Mutating an antibody Fv against a Pacificibacter ABM domain protein

The target is an ABM domain-containing protein from Pacificibacter, possibly just one domain of it. The site combines a helical stretch, nearby loops and parts of the strands, with charged residues scattered among hydrophobic ones.

Target sequence: MKNIQIVETVTFRSFAGGNPQAVAQASNAMTPFLVRQTGFISRRLPVGDDGIWLDHVQWANMDAAQAAAKAISSAPKAETLLALIDIQSATMRHDTLINAQAT

Starting Fv: VH: EVQLQQSGAELARPGASVKLSCKASGYTFTDFAIQWVKQRPGQGLEWIGAINLQLGFKRYIQNFKGKATLTADKSSSTAYMQLSSLASEDSAVYYCARRDDNTGTGEMQYWGQGTSVTVSS VL: DIVMTQSPASLSMAIGEKVTIRCITSTDIEKSLNWYQQKPGEPPKLLISEAYILQPGVPSRFSSSGYGTDFVFTIENMLSEDVADYYCLQYYNSTTTFGGGTKLEIK

Co-folded model of the target and the binder:
């Protein structure tokens, strides 16, 4: 239990005018900001058939996740993404990463 | 019962700032965004902006960028709107409303009673 | 910001007449439109969501139609209790806008 990583999960809907390509592009534009945040490990952004997006980010610990959350509202590229998503529909949770497998 | 209780009337001078409050009860405060609406005397409704209470993200319509600042205190279940550099055109009733998203519609079903702001010299 | 042009700005109708209020949008908003009623001294009340969905407790004489840029709100058989201001609202993108409002009075 020596390194307790955190998974931050944000769910949201896009607006009717926010097509998946535009959301993906705006999300990718956030990458330079995210990779510079202390404790960033990985990010995945699937979208369901129901139109609900899930922004899945791994952090090294809770302090890293919380620091990044405070910084992201002022990130240079955040406005483009925020214009496409229904931020009022968004929910966030933090979970302890118990196990992860990758190839 | 869902209730949004707004702070009392404000009388301010030009150039001052005021901070309006909206205290929520009857539900889990962070489960719903809070929206703010302006209405000048005898005039229509004007959407100001909204704050997501879980992530802290805020959205403002262009005319209120730099004029309004939305904040919240989760421990007291209270949303705030600060209006800066007050002028006569800021004299209005200001409402807070809870955003209900039952079908992705962003409904404003629950409203506060409104706070009157009067700016006079 | 999406501009909402609501007409007429005021309307005088007799009891029992049909009320028609129009909302035109500056861009295609699909069905992302709500209708609100506001009586003097009260906060607004949501009547219709998603362009068509009547809220619980709202009488069936209220209805709305439209898609894209042109929306119509209707009251069949106006009653004295329907005297109010009416507003359309779009929620298509990250900033929400109201129409200019329609003041409904009894003739």
């Amino acid at each position: 239990m020596k390194n307790i990583q955190i998974v931050e999960t944000v769910t949201f809907r896009s607006f009717a005018g926010g097509n998946p390509q535009a959301v993906a592009q705006a999300s990718n534009a956030m990458t330079p900001f995210l990779v510079r945040q202390t404790g960033f490990i990985s990010r995945r952004l699937p979208v369901g058939d129901d139109g609900i997006w899930l922004d899945h980010v791994q952090w090294a610990n809770m302090d890293a996740a919380q620091a990044a959350a405070k910084a992201i509202s002022s990130a240079p590229k955040a406005e483009t993404l925020l214009a496409l998503i229904d931020i009022q529909s968004a929910t966030m949770r933090h979970d302890t990463l118990i196990n992860a497998q990758a190839t | 019962e869902v209730q949004l209780q707004q702070s009392g009337a404000e009388l301010a001078r030009p150039g001052a700032s005021v901070k309006l409050s909206c205290k929520a009860s009857g539900y889990t405060f962070t489960d719903f965004a809070i929206q703010w609406v302006k209405q000048r005397p005898g005039q229509g409704l004007e959407w100001i902006g909204a704050i997501n209470l879980q992530l802290g993200f805020k959205r403002y319509i262009q005319n209120f960028k730099g004029k309004a600042t939305l904040t919240a205190d989760k421990s007291s279940s209270t949303a705030y709107m600060q209006l800066s550099s007050l002028a006569s055109e800021d004299s209005a009733v200001y409402y807070c409303a809870r955003r209900d998203d039952n079908t992705g519609t962003g409904e404003m079903q629950y409203w506060g009673q409104g706070t009157s702001v009067t700016v006079s010299s | 910001d999406i501009v909402m042009t609501q007409s007429p700005a005021s309307l005088s109708m007799a009891i029992g007449e049909k009320v028609t209020i129009r909302c035109i949008t500056s861009t295609d908003i699909e069905k992302s439109l709500n209708w609100y009623q506001q009586k003097p001294g009260e906060p607004p009340k949501l009547l219709i969501s998603e362009a068509y969905i009547l809220q619980p407790g709202v009488p069936s004489r209220f209805s709305s139609s439209g898609y894209g840029t042109d929306f119509v709100f209707t009251i069949e058989n106006m009653l004295s209790e329907d005297v109010a201001d009416y507003y359309c609202l779009q929620y298509y993108n990250s900033t929400t806008t109201f129409g200019g409002g329609t003041k409904l009075e009894i003739k």

Numbering runs sequentially along each chain. All structures were modelled, and whether a mutation strengthened, weakened or preserved binding was computed, never measured.

In the starting model, VH CDR-H2 lay along the target from E79 to M92, while VL CDR-L3 met the target loop containing F15, A16 and G17. Each trial was built on and compared with the incumbent, the best design up to that point.

Trial 1 was VH F57R, in CDR-H2, and predicted affinity fell sharply. The phenylalanine had rested against target I72, S73, L82 and I87. The variant could not be placed reliably, so its contacts are unknown, but a charged side chain probably suited this mostly hydrophobic patch poorly.

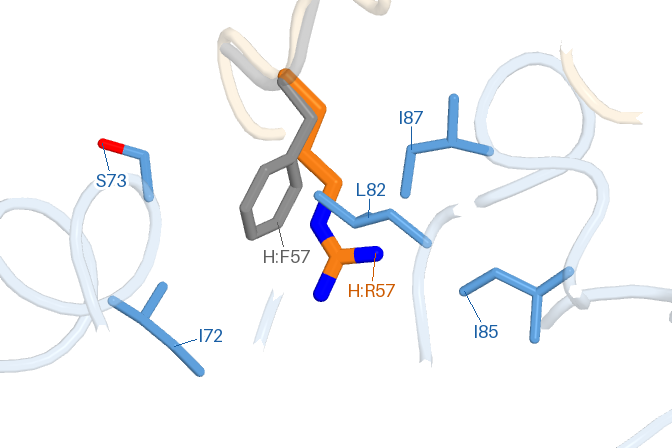
VH F57R laid onto the earlier pose near target I72, L82 and I87, with the old side chain gray, the new one orange and target residues blue. Throughout, dashed lines are the polar contacts of just the one model drawn; only those that persist from model to model count as bonds in the text.

Trial 2, VL Y92D in CDR-L3, ranked far lower. The tyrosine had covered target A16 and G17 and hydrogen-bonded to the G17 backbone. No dependable binding mode emerged for the variant. A short, charged aspartate presumably could not replace a flat ring lying against this exposed loop.

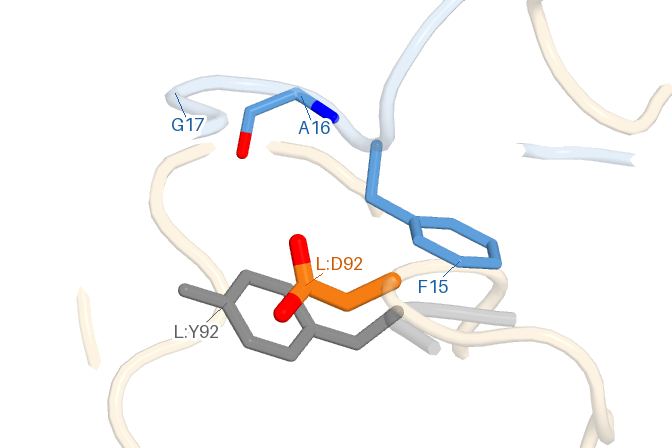
VL Y92D beside target F15, A16 and G17.

Trial 3 introduced VH R59Y in CDR-H2 and was predicted to destabilize the complex severely. The arginine had formed a salt bridge with target E79 while lying against L82, A83 and I87. The variant's pose was uncertain, but tyrosine cannot form that salt bridge, a plausible reason for the loss.

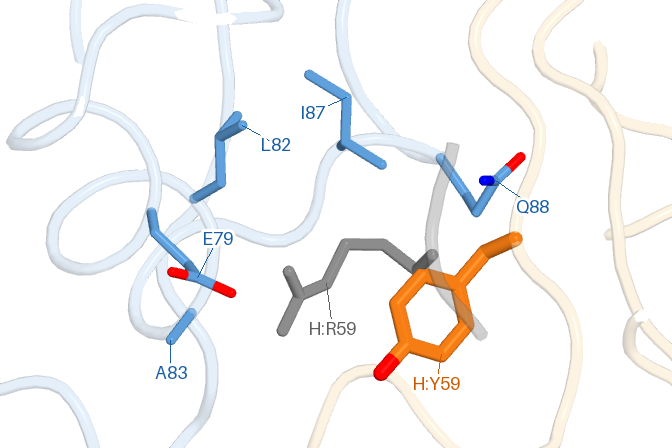
VH R59Y with target E79, L82, A83 and I87.

With trial 4, VL T96F in CDR-L3, predicted affinity rose. The threonine had made no lasting target contact, whereas phenylalanine reached target F15, probably adding useful nonpolar packing. VL Y92 also gained a hydrogen bond from its own backbone to that of target G17. This design became the incumbent.

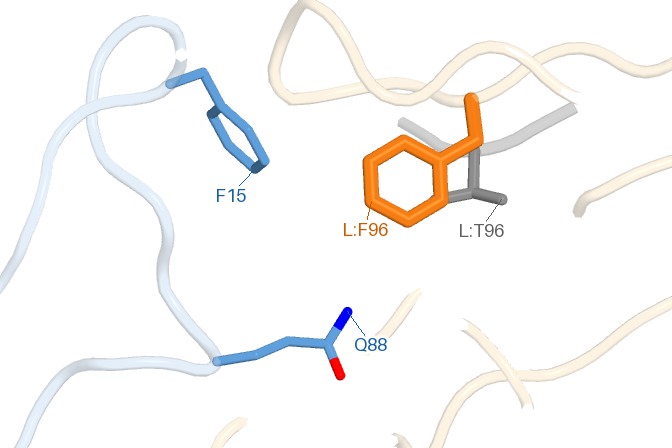
VL T96F near target F15 and Q88.

Trial 5, VH A33Y/L55N/R59K across CDR-H1 and CDR-H2, ranked much lower. VH A33 had touched target Q88, VH L55 had lain against target V10 and A90 through M92, and VH R59 had paired with target E79. No trustworthy pose was obtained. Crowding by tyrosine, lost hydrophobic contact and lysine's shorter reach were all possible causes.

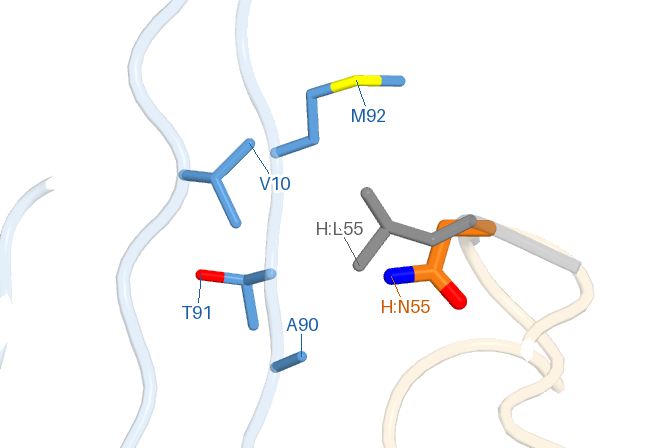
VH L55N laid onto the earlier pose beside target V10, A90, T91 and M92.

In trial 6, VH A33S/N102Q/G106N in CDR-H1 and CDR-H3, predicted affinity increased. Serine kept alanine's contact with target Q88. VH Q102 made a backbone hydrogen bond to target R13 where asparagine had had no steady partner, and position 106 stayed out of contact. Elsewhere VH N52 picked up target Q88 and VH D101 picked up target S89, while VH Q35 lost Q88 and VH L55 lost target V10. No single mutation could be credited, and all three entered the incumbent.

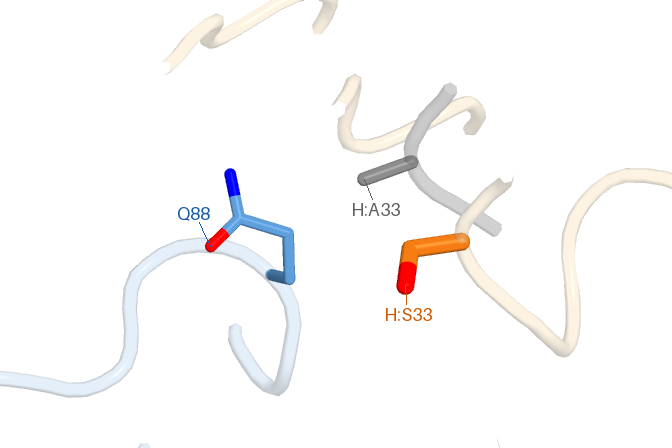
VH A33S next to target Q88.

Trial 7 was VH R99N, in CDR-H3, and predicted affinity decreased. Arginine's salt bridge to target D86 gave way to a hydrogen bond and packing with target Q88. The neutral interaction apparently did not make up for the charge pair.

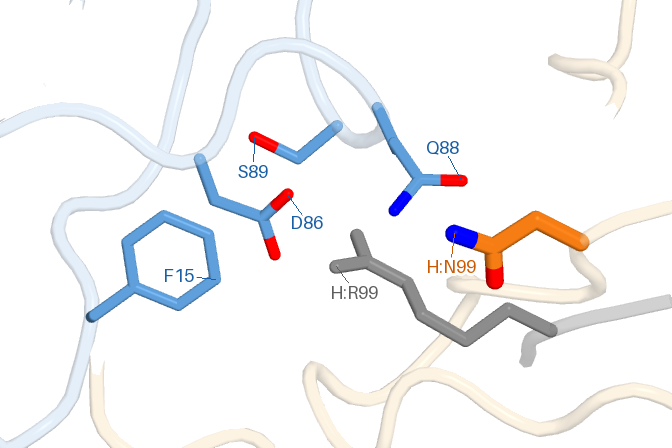
VH R99N with target F15, D86, Q88 and S89.

Trial 8 combined VH F57L with VL Y92R and ranked lower. In the incumbent, VH F57 touched only target I87, and leucine reached L82 as well. VL R92, however, merely grazed target F15, A16 and G17, without tyrosine's backbone hydrogen bond. That echoed trial 2 and pointed toward the VL mutation, although the loss of the VH ring could also have contributed.

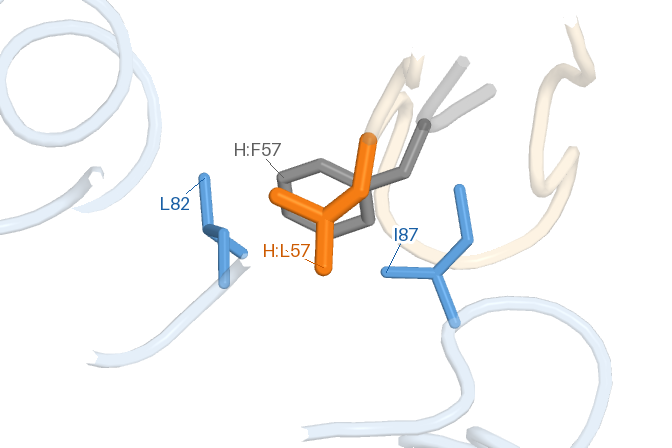
VH F57L against target L82 and I87.

Trial 9, VH R99N/G104K in CDR-H3 with VL F96P, left predicted affinity about unchanged. The salt bridge to target D86 disappeared, with asparagine only brushing Q88. Lysine lost glycine's marginal contact with target R13, and proline lost the packing with F15. VH Q35 regained target Q88, but it also touched that residue in trial 7, so the contacts did not explain why these losses were tolerated. The incumbent stayed.

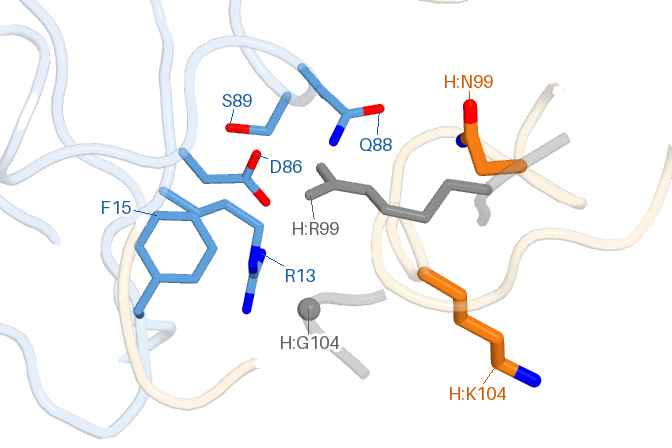
VH R99N/G104K near target R13, D86 and Q88.

Trial 10 paired VH L55Y with VL F96M, and predicted affinity dropped steeply. Leucine had lain against target A90, T91 and M92. Tyrosine hydrogen-bonded to the A90 and M92 backbones but packed only against A90, and VH N52 lost its own bond to A90. Methionine still touched target F15. The bulkier tyrosine may have disturbed the fit of CDR-H2, though its effect was not isolated.

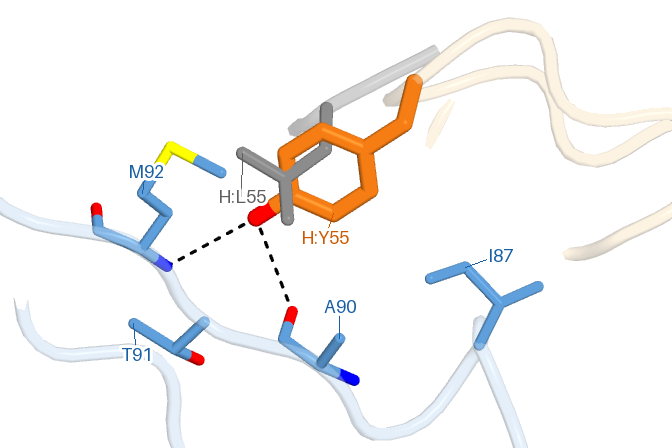
VH L55Y beside target I87, A90, T91 and M92.

Trial 11, VH K58I in CDR-H2, ranked about level and was not kept. Lysine had scarcely reached target Q88 and isoleucine made no steady contact, suggesting that this side chain contributed little.

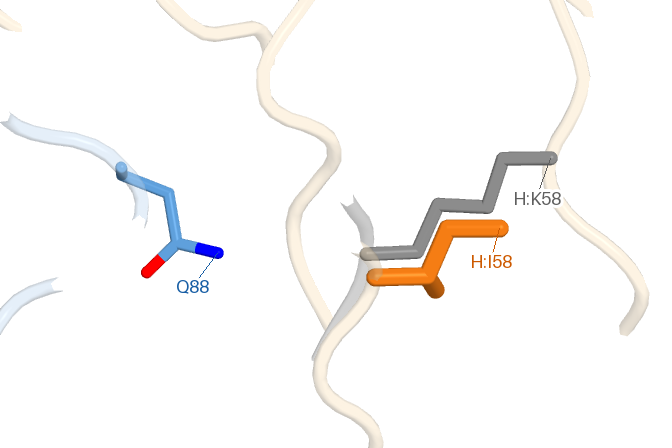
VH K58I and target Q88.

Trial 12, VH R99D with VL F96P, was predicted to destabilize the complex greatly. The contacts with target D86 and F15 both vanished, aspartate only skimmed Q88, and the pose shifted. Since trial 9 had tolerated the same proline, a likely culprit was the negative charge placed near target D86, although that trial also carried VH G104K.

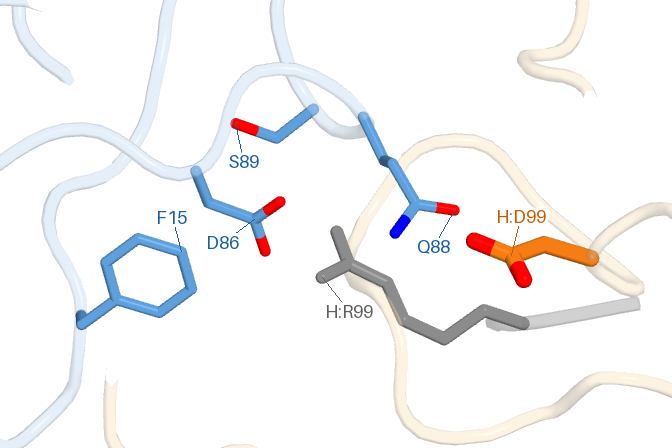
VH R99D with target F15, D86, Q88 and S89.

In trial 13, VH F57Y, predicted affinity held roughly steady. Tyrosine touched target I87 just as phenylalanine had, and its hydroxyl found no partner on the target. The incumbent was retained.

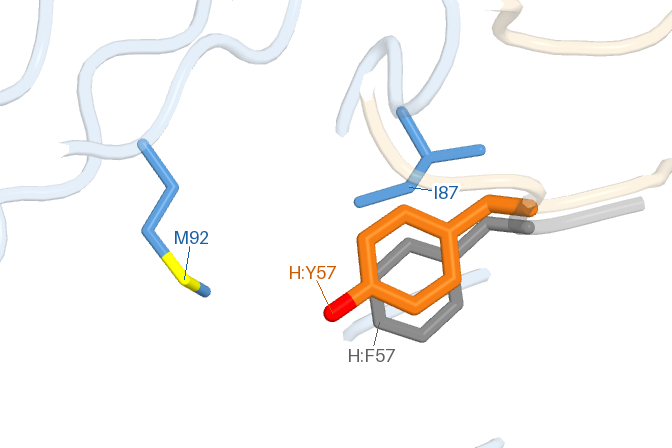
VH F57Y near target I87 and M92.

Trial 14, VH L53I/F57W in CDR-H2, was predicted to stabilize the complex. Position 53 made no lasting target contact before or after. Tryptophan extended the contact at position 57 from target I87 alone to L82, I85, I87 and A90, and VH Q35 recovered its hydrogen bond to target Q88. Wider hydrophobic coverage was the likeliest explanation, but an indirect effect of VH L53I could not be excluded. Both mutations joined the incumbent.

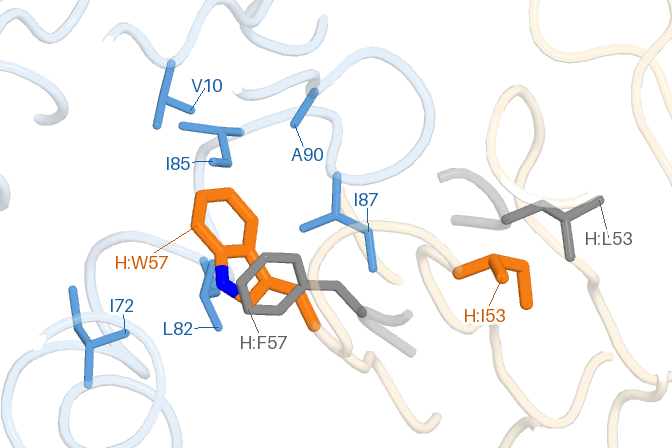
VH L53I/F57W with target L82, I85, I87 and A90.

Trial 15, VH A50I/N52W/R59I in CDR-H2, ranked far lower. VH I50 gave up alanine's contact with target Q88 and only grazed I87. VH W52 kept asparagine's bonds to the target I87 and A90 backbones and added packing. VH I59 still touched target L82 and I87 but lost A83 and the E79 salt bridge. The hydrogen bonds from VH Q35 to target Q88 and from VH Q54 to target M92 also went. Extra bulk apparently did not repay the lost polar interactions, though the blame could not be apportioned.

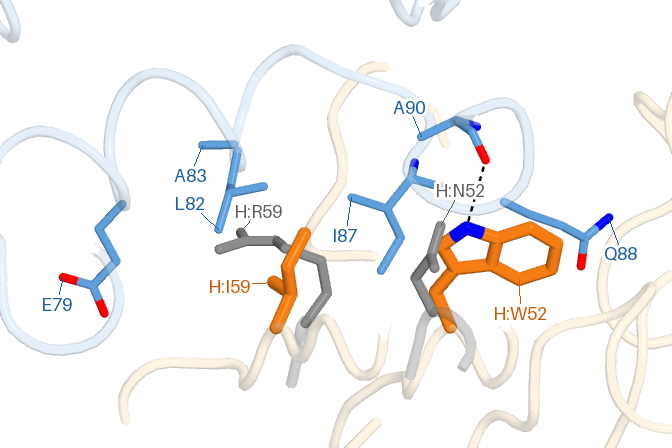
VH N52W/R59I with target E79, L82, I87, Q88 and A90.

The best design overall came from trial 14 and carried VH A33S/L53I/F57W/N102Q/G106N and VL T96F. It ranked far higher than the start, with a confidently predicted interface.

Final Fv: VH: EVQLQQSGAELARPGASVKLSCKASGYTFTDFSIQWVKQRPGQGLEWIGAINIQLGWKRYIQNFKGKATLTADKSSSTAYMQLSSLASEDSAVYYCARRDDQTGTNEMQYWGQGTSVTVSS VL: DIVMTQSPASLSMAIGEKVTIRCITSTDIEKSLNWYQQKPGEPPKLLISEAYILQPGVPSRFSSSGYGTDFVFTIENMLSEDVADYYCLQYYNSTFTFGGGTKLEIK

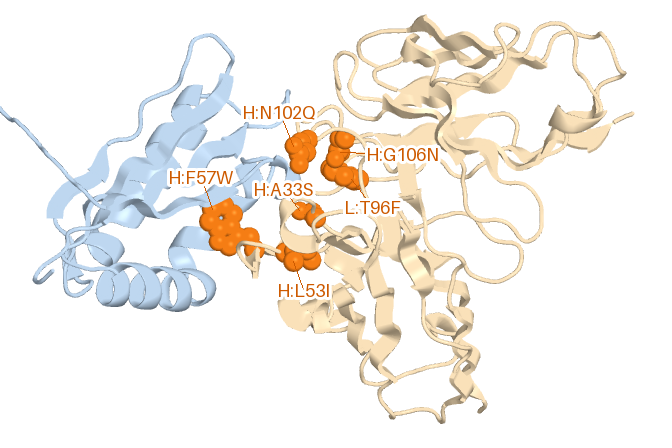
The final complex, with the target pale blue, the binder pale orange and side chains that differ from the start as orange spheres.

For this target, the predictions favor a large aromatic at VH 57 over the target's L82, I85, I87 and A90 patch, flanked by arginines at VH 59 for target E79 and, less strictly, VH 99 for target D86. In the best model, small residues at VH 33 and 50 and glutamine at VH 35 surrounded target Q88, VH N52 and Q54 bonded to the target backbone, and VH L55 covered target A90 and M92. On VL, the predictions favor tyrosine at 92 against target A16 and G17 and phenylalanine at 96 against target F15, with VL S94 bonding to the target A83 backbone. They disfavor charge at VH 57 or VL 92, an acid at VH 99 and replacing VH R59. On weaker evidence from combined mutations, they also disfavor added bulk around target Q88 and polar replacements for VH L55.